Engineer: What surface does this antibody Fv cover on its target, a TOBE domain-containing protein from Aggregatibacter actinomycetemcomitans?

Analyst: It lies across the N-terminal loop, neighbouring strands, a short helix and the C-terminal tail. All structures and binding effects here are computed, not measured.

Engineer: The target sequence is: MFNFIGLSNQLNVNLSAQGVTIDHCEGVFNIQPMPPAELLVQGKALLASRPSEIEFVNQGGIPGIVKRRSYLGEVIDYSVHIGDQELRVQKGRRDPLLNEGESCQIQFTKLHWYPAE

The starting heavy (HC) and light (LC) variable domains are: VH: QVQLVQSGAEVKKPGASVKVSCRASGYTYGNNKISWVRQAPGQGLEWMGWIGLITGHPDYSQKLQGRVTMTTDTSTNTVYMELRTLQSDDTAVYYCARLIRWIDEDEHLRSSFVWGQGTTVTVSS VL: DVVMTQSPLSLPVTLGQPASISCRSSQSLLLSYGINYLNWFQQGPGQSPRRLIYKGSDRDSGVPDRFSGSGSGTDFTLKISRVEAEDVGVYYCMQDLQKPLTFGGGTKVEIK

The two are predicted to dock like this:
């Protein structure tokens, strides 16, 4: 019914003229596509993303820490902590493997902007 | 598939404490918070506070500040709510509740609100 | 604290007829972009509450379209276009704009 398909990451972010910031996470990020102008005025937003629409990158990403790694058949499911928030990242078995406790950087290949809660 | 299962009913005397558990099954995901809400017999709903499943950071209602402690056990996906110095007006059904969101096949953000089954706490002398 | 006032407290209805429940907040729940931080919950006899409406007018997943929310700012309405037997229970509005989260006093819907 609504089990594993369609569930999304939800990341609370702050918005300013300088870019995106995340509580308890160092840095100011340029996340594309830019949020709608209405959300920039609000100064806060919700970023939603599917676990399969996130990549690990070597630089220029949002810093995080791999907290758990689980094998789900052909998919490796990572629990990644960004500040005090959690994202799930799913990669294939042929992608580079990250270990629990390892620092990482992430980048969204697809995302959705929503008003803050 | 997402369920919140709470611990069983409790009978307590005034001055005692109660600790109610709320276990999330299915999966825990993202920046989830678990709210605690209570309902005295024949009364409406009263928000007690919330706690982040991942962060373990609680926020309590001012009315209950000092008497309530919420904690998490991430290894079991369980949240605990402890209410101390119980009085007869703490007799209530205690619920945990959380919000679930997903992106559907049409790229729309959907949501649902899930409540635990409730835990009856009776405080009597 | 934001005070939430519901009316009526009791609402006897005839099956198949419309029902309307009012909720008023002591301060505006409207923020920029037209978002109202107002929820409606339904609690059937002996059951846990379930959310019907959020953001003042958006139906939660699985909620029948006979339920609709309207209003803005301080005045909100929940309507049931045609009451069915399973709609019996107590309905609560709740604001989630600021802590503490506060509920209305409830409206008991009964079939007469």
């Amino acid at each position: 019914m609504f089990n594993f398909i369609g569930l999304s990451n939800q990341l609370n972010v702050n918005l300013s003229a300088q870019g995106v910031t995340i509580d308890h996470c160092e840095g100011v990020f340029n996340i594309q596509p830019m949020p709608p102008a209405e959300l920039l005025v609000q100064g806060k937003a919700l970023l939603a993303s599917r676990p399969s629409e996130i990549e690990f990158v070597n630089q220029g990403g949002i810093p995080g820490i791999v907290k758990r790694r689980s094998y789900l058949g052909e998919v490796i499911d990572y629990s990644v902590h960004i500040g005090d928030q959690e994202l799930r990242v799913q990669k294939g078995r042929r992608d580079p493997l990250l270990n629990e406790g390892e620092s990482c950087q992430i980048q969204f290949t697809k995302l959705h902007w929503y008003p803050a809660e | 598939q997402v369920q919140l299962v709470q611990s069983g009913a409790e009978v307590k005397k005034p001055g005692a404490s109660v600790k109610v558990s709320c276990r999330a099954s299915g999966y825990t995901y993202g920046n989830n918070k678990i709210s605690w809400v209570r309902q005295a017999p024949g009364q409406g709903l009263e928000w007690m506070g919330w706690i982040g499943l991942i962060t373990g950071h609680p926020d309590y209602s001012q009315k209950l500040q000092g008497r309530v402690t919420m904690t998490t056990d991430t290894s079991t996906n369980t949240v605990y709510m402890e209410l101390r110095t119980l009085q007869s007006d703490d007799t209530a059904v205690y619920y945990c509740a959380r919000l679930i969101r997903w992106i559907d096949e049409d790229e729309h953000l959907r949501s649902s609100f899930v409540w635990g089954q409730g835990t009856t706490v009776t405080v009597s002398s | 604290d934001v005070v939430m006032t519901q009316s009526p407290l009791s609402l006897p209805v005839t099956l198949g007829q419309p029902a309307s429940i009012s909720c008023r907040s002591s301060q505006s729940l409207l923020l920029s972009y037209g978002i109202n931080y107002l929820n409606w919950f339904q609690q059937g006899p002996g059951q846990s509450p379930r959310r019907l409406i959020y953001k003042g007018s958006d139906r939660d997943s699985g909620v029948p379209d006979r339920f609709s929310g309207s209003g803005s700012g301080t005045d909100f309405t929940l309507k049931i276009s045609r009451v069915e037997a399973e709609d019996v229970g107590v309905y609560y509005c709740m604001q989630d704009l600021q802590k503490p989260l506060t509920f209305g006093g409830g409206t008991k819907v009964e079939i007469k």

Numbering is sequential along each chain, and residues without an HC or LC label are the target's. What does HC Y29S + HC I100V + HC D104I do?

Analyst: HC Tyr29 in CDR-H1 rests on Leu7, Ser8, Asn9 and Arg88. In CDR-H3, HC Ile100 has no lasting contact, and HC Asp104 hydrogen-bonds to Arg50 through its backbone. Predicted affinity falls, with no reliable pose. Losing the ring may matter, but the three effects cannot be separated.

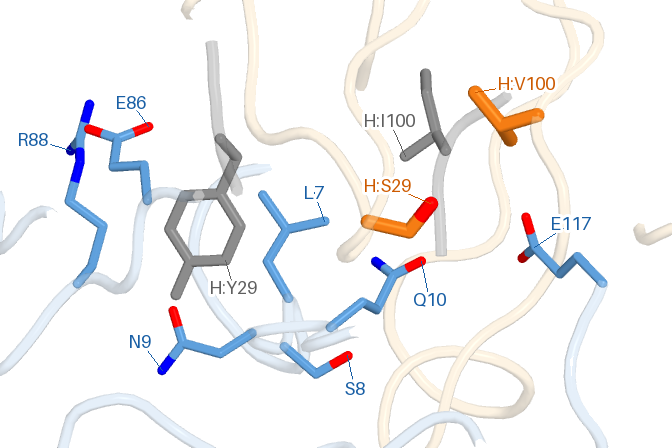
HC Y29S + HC I100V near Leu7, Ser8, Asn9 and Arg88, with old side chains gray, new ones orange and target residues blue. Throughout, dashed lines are the polar contacts of just the one model drawn; the text goes by what most predictions agree on, which may be fewer bonds.

Engineer: And HC T55V + LC Y33S?

Analyst: HC Thr55 in CDR-H2 touches Asp84, while LC Tyr33 in CDR-L1 lies against Glu38 and Gln42. Predicted affinity falls, and the placement is uncertain. Serine may be too short to reach the helix, and valine offers aspartate no polar partner.

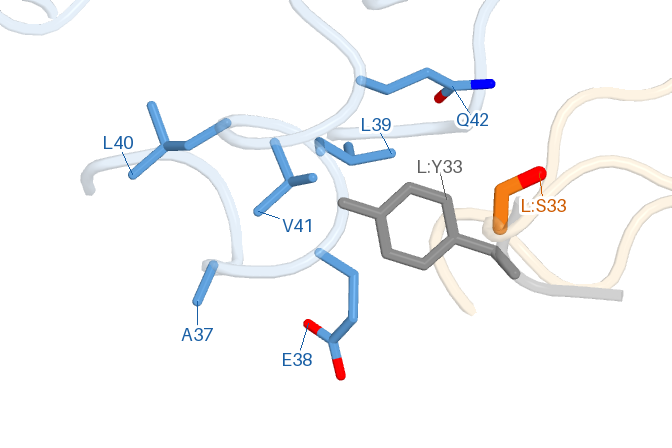
LC Y33S beside Glu38, Val41 and Gln42.

Engineer: What about HC T55K alone?

Analyst: It replaces that same threonine by Asp84. Predicted affinity falls. No dependable pose emerges to explain why a positive charge near an acid does not help.

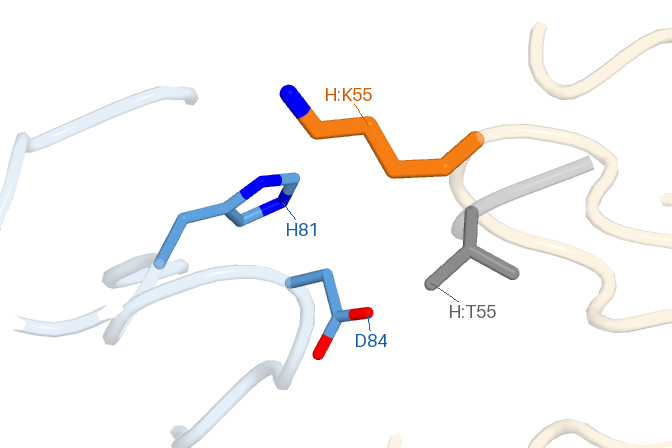
HC T55K with His81 and Asp84.

Engineer: How does HC T28V + HC N31Y fare?

Analyst: Both sit in CDR-H1, HC Thr28 grazing Glu86 and HC Asn31 brushing Gln10, Asn12 and Gln85. The pair lowers predicted affinity and leaves the pose unresolved. Greasier side chains may suit this polar patch poorly.

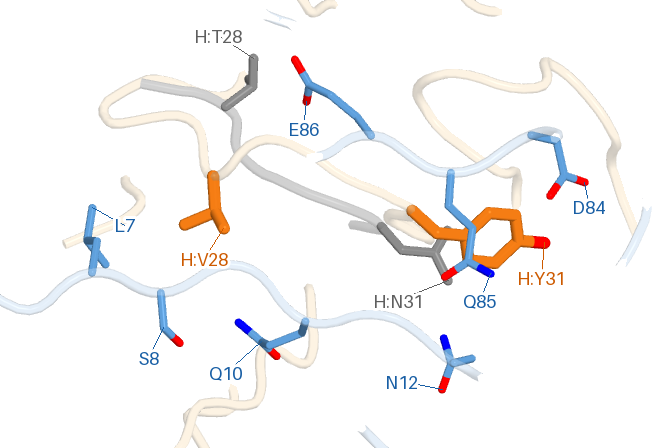
HC T28V + HC N31Y near Gln10, Asn12, Gln85 and Glu86.

Engineer: And HC Y29Q + HC D104N?

Analyst: These replace the ring on Leu7 through Asn9 and the acid beside Arg50. Predicted affinity falls, without a trustworthy pose. The lost aromatic surface or the lost charge could be responsible.

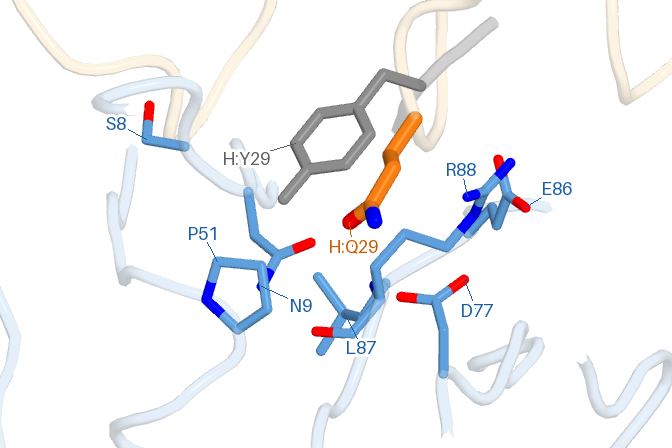
HC Y29Q near Ser8, Asn9 and Arg88.

Engineer: What happens with HC G26A + HC W102V + LC Y54F?

Analyst: HC Trp102 in CDR-H3 covers Phe2, Gly6 and Leu7. Neither HC Gly26 in CDR-H1 nor framework LC Tyr54 has a steady contact. Predicted affinity rises sharply, making this the running best.

The pose shifts. HC Ala26 and HC Val102 both meet Ile5, HC Tyr27 forms backbone-to-backbone hydrogen bonds with Asn3 and Ile5, and HC Tyr29 gains Phe4. LC Phe54 stays off the target, while HC Ile103 loses Ala48 and HC Glu107 loses its hydrogen bond to His112. The smaller valine may let the N-terminal loop settle along CDR-H1, though no substitution is isolated.

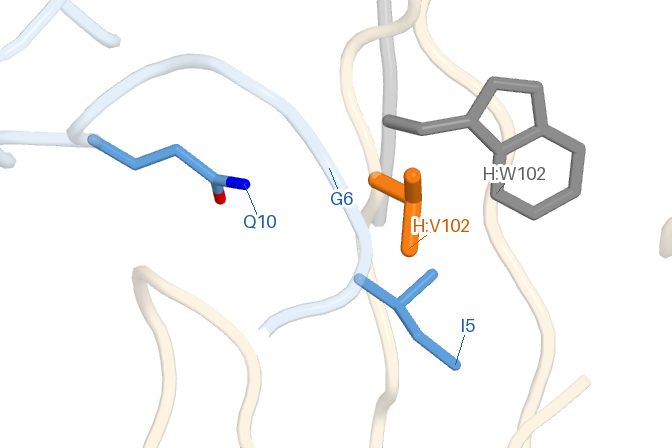
HC W102V with Ile5, Gly6 and Gln10.

Engineer: On that background, what does HC T55K + LC D96N do?

Analyst: HC Thr55 still touches Asp84, and LC Asp96 in CDR-L3 makes no persistent contact. Predicted affinity rises, so both substitutions join the running best. The lysine packs against Asp84 without a salt bridge, and LC Asn96 remains out of contact. HC Asn31 gains hydrogen bonds to the backbones of Gln10 and Glu86, and LC Ile35 reaches Gln42. Since HC T55K alone lowered predicted affinity earlier, the shifted pose or the accompanying substitution may make the difference.

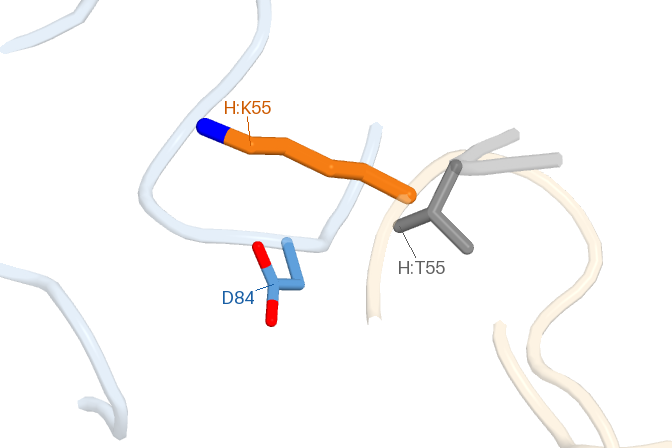
HC T55K beside Asp84.

Engineer: What about HC Y29G + HC R101Y?

Analyst: HC Tyr29 now contacts Phe4, Gly6 through Asn9, Pro51 and Arg88. HC Arg101 in CDR-H3 touches Leu46 and hydrogen-bonds to Gln10 and the Pro115 backbone. Predicted affinity falls steeply, and no reliable pose remains. Two well-connected side chains go at once, so either could account for it.

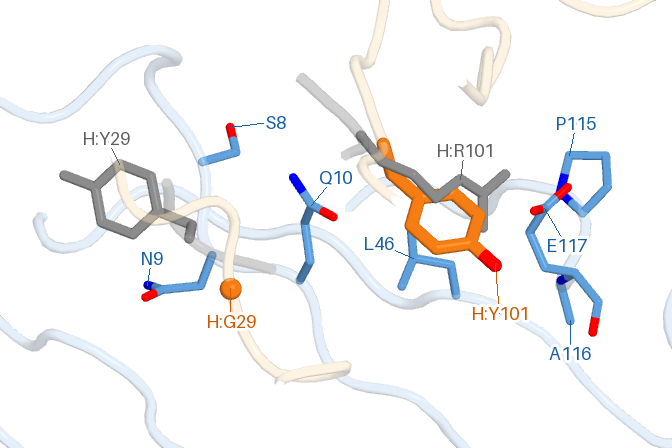
HC Y29G + HC R101Y near Ser8, Asn9, Gln10, Leu46 and Pro115.

Engineer: And HC Y29R + HC D104L?

Analyst: The tyrosine has those same broad contacts, whereas HC Asp104 now only skims Leu7 and Arg50. There is a large fall in predicted affinity, with the placement uncertain. Arginine may be a poor stand-in for a ring next to Arg88, though the leucine could contribute.

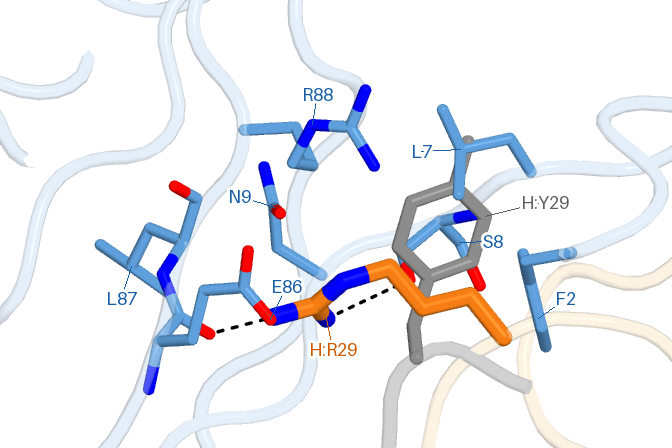
HC Y29R near Leu7, Ser8, Asn9 and Arg88.

Engineer: How does HC A26G + HC D104P + LC Y33L compare?

Analyst: HC Ala26 rests on Ile5, HC Asp104 skims Leu7 and Arg50, and LC Tyr33 grazes Val41. Predicted affinity falls a long way, leaving no convincing pose. Glycine removes the methyl group against Ile5, and proline might distort CDR-H3, but neither is tested alone.

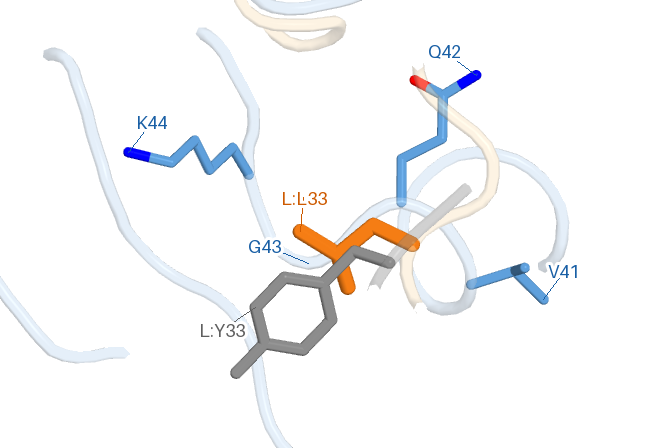
LC Y33L beside Val41 and Gln42.

Engineer: What does HC Y29R + HC N31G do?

Analyst: Along with the tyrosine, it replaces the asparagine that bonds to the Gln10 and Glu86 backbones and touches Gln85. Predicted affinity falls sharply. HC Arg29 keeps Phe4 and Ser8 and bonds to the Gly6 and Gln10 backbones, but loses Leu7, Asn9, Pro51 and Arg88. HC Gly31 merely brushes Gln10, and HC Ile103 loses its backbone bond with Leu7. Gains elsewhere, including HC Ser111 bonding to Glu117, apparently cannot compensate.

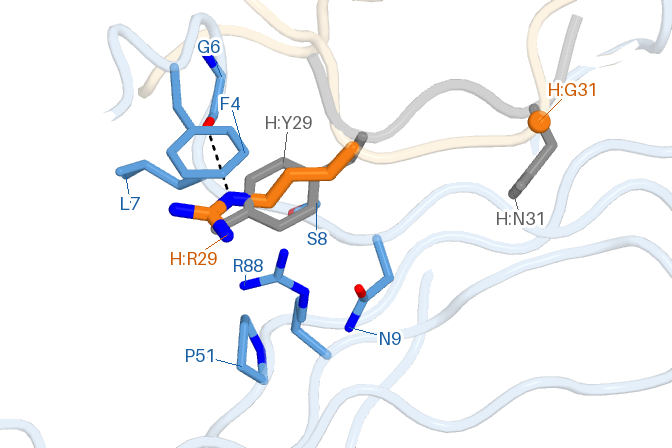
HC Y29R + HC N31G, with Phe4, Gly6, Ser8, Pro51 and Arg88.

Engineer: And HC I103Y?

Analyst: HC Ile103 in CDR-H3 pairs its backbone with Leu7 and fits against Ser8, Gln10 and Tyr114. This single substitution brings a large fall in predicted affinity. The pose is unresolved, but a long, rigid ring plausibly crowds a space that suits isoleucine.

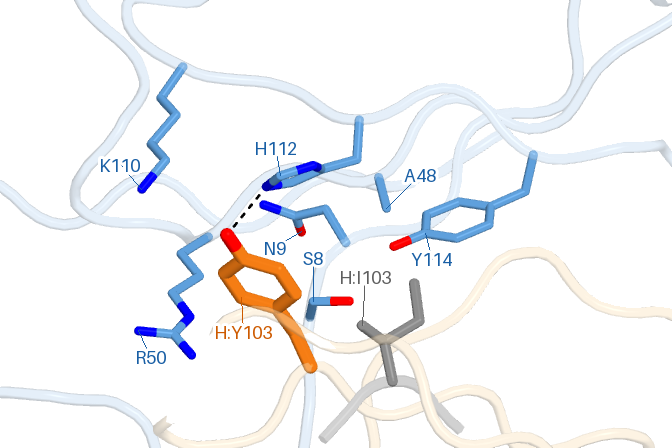
HC I103Y near Ser8, Arg50, His112 and Tyr114.

Engineer: What about HC L53R?

Analyst: HC Leu53 in CDR-H2 has no steady contact. Predicted affinity rises, and the arginine enters the running best. It forms a salt bridge with Glu86, probably because it has the reach and charge that leucine lacks. HC Tyr27 also gains a hydrogen bond to Glu86, the HC Thr28 backbone bonds to Gln10, and HC Ala26 meets Asn3.

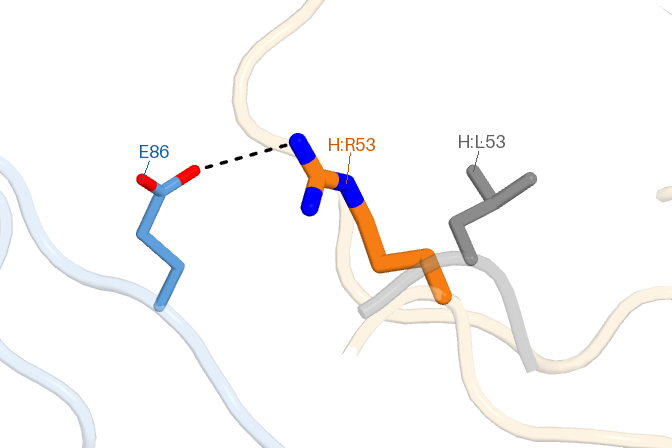
HC L53R beside Glu86.

Engineer: And next door, HC I54L?

Analyst: HC Ile54 lies over His81, Asp84, Gln85 and Glu86. Predicted affinity is essentially unchanged, so the running best keeps isoleucine. Leucine touches the same residues, suggesting that the position of the branch matters little here.

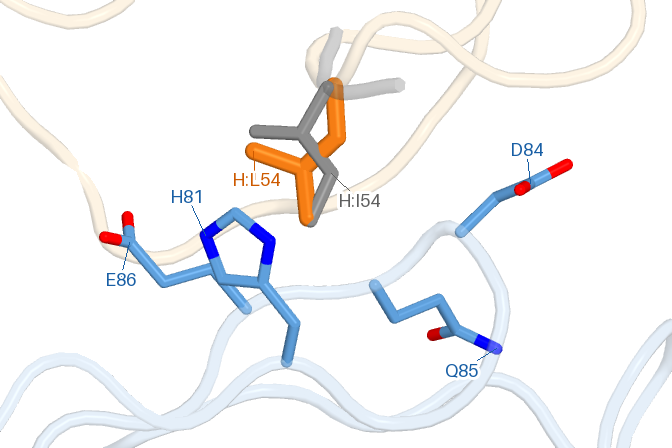
HC I54L with His81, Asp84, Gln85 and Glu86.

Engineer: How does HC Y29T + HC R53Q fare?

Analyst: It replaces the broadly packed tyrosine and the arginine paired with Glu86. Predicted affinity falls heavily. HC Thr29 reaches only Ser8, bonding to its backbone, and HC Gln53 has no stable contact. HC Thr28, HC Val102 and HC Ile103 lose their links to Gln10, Ile5 and Leu7, respectively, although HC Tyr27 gains Arg88 and HC Leu109 gains Leu46. The lost ring and lost charge probably both contribute.

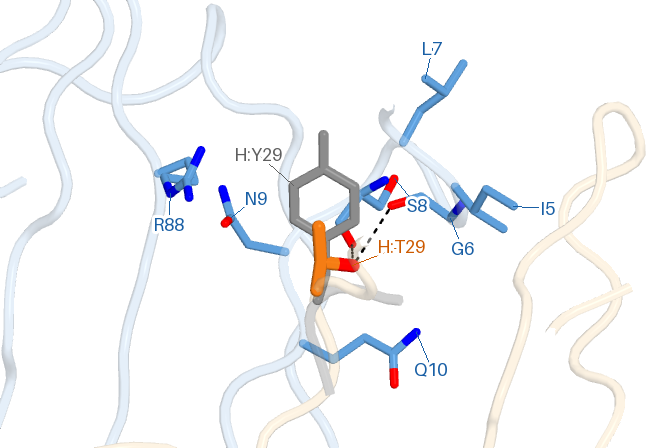
HC Y29T near Ile5, Leu7, Ser8 and Arg88.

Engineer: What happens with HC N31D + LC F54N?

Analyst: HC Asn31 bonds to the Gln10 and Glu86 backbones, and LC Phe54 by now rests on Glu117. Predicted affinity falls markedly. HC Asp31 only grazes Asp84, and LC Asn54 hardly reaches Glu117. HC Ser111 gains a bond to Glu117, but those from HC Tyr27 to Glu86, HC Thr28 to Gln10 and HC His57 to Asp84 disappear. Aspartate lacks asparagine's side-chain hydrogen-bond donor and may be repelled by the nearby acids, though the missing ring could also matter.

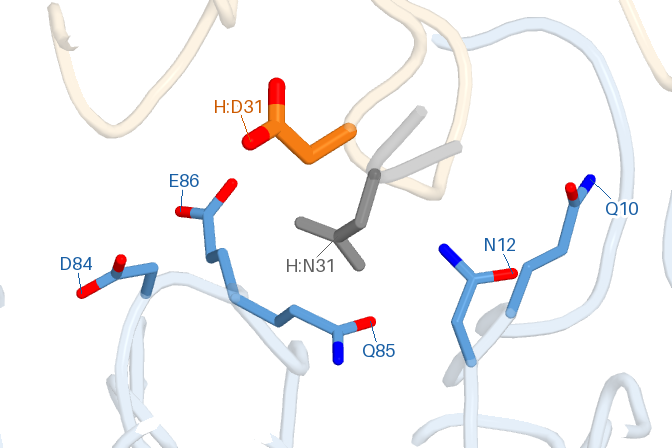
HC N31D near Gln10, Asp84, Gln85 and Glu86.

Engineer: Which design is best overall?

Analyst: The one from the HC L53R step, carrying HC G26A + HC L53R + HC T55K + HC W102V + LC Y54F + LC D96N. Its predicted affinity is far above the start's, and its interface is modelled with confidence.

Its sequence is: VH: QVQLVQSGAEVKKPGASVKVSCRASAYTYGNNKISWVRQAPGQGLEWMGWIGRIKGHPDYSQKLQGRVTMTTDTSTNTVYMELRTLQSDDTAVYYCARLIRVIDEDEHLRSSFVWGQGTTVTVSS VL: DVVMTQSPLSLPVTLGQPASISCRSSQSLLLSYGINYLNWFQQGPGQSPRRLIFKGSDRDSGVPDRFSGSGSGTDFTLKISRVEAEDVGVYYCMQNLQKPLTFGGGTKVEIK

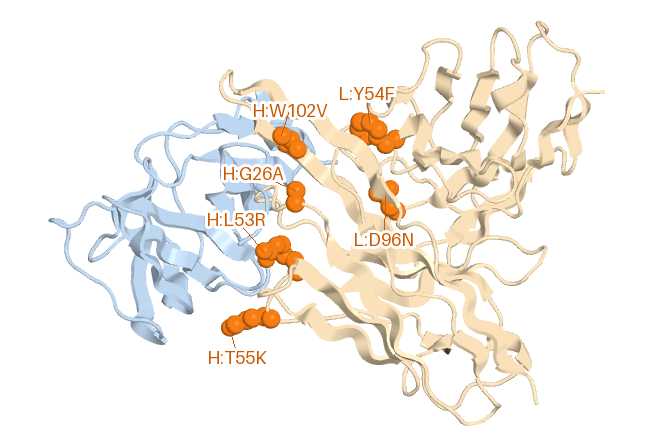
The whole final complex, with the target pale blue, the binder pale orange and side chains that differ from the start as orange spheres.

Engineer: So what does this target want from a binder?

Analyst: Along the N-terminal loop, the predictions favor small nonpolar side chains at HC 26 and HC 102 against Ile5, backbone pairing through HC Tyr27, a broad aromatic ring at HC 29 and a compact aliphatic residue at HC 103.

Around Asp84 and Glu86, they favor a long positive side chain at HC 53, isoleucine or leucine at HC 54 and a neutral amide at HC 31. Lysine at HC 55 depends on context. Elsewhere, the modelled interface uses HC Arg101 against Pro115, HC Glu107 paired with Arg50, and LC Arg51 and LC Phe54 at Glu117.

The predictions argue against tyrosine at HC 103. They also discourage removing the HC Tyr29 ring, replacing HC Asp104 or LC Tyr33, and putting an acid at HC 31, although evidence for those comes only from combined substitutions.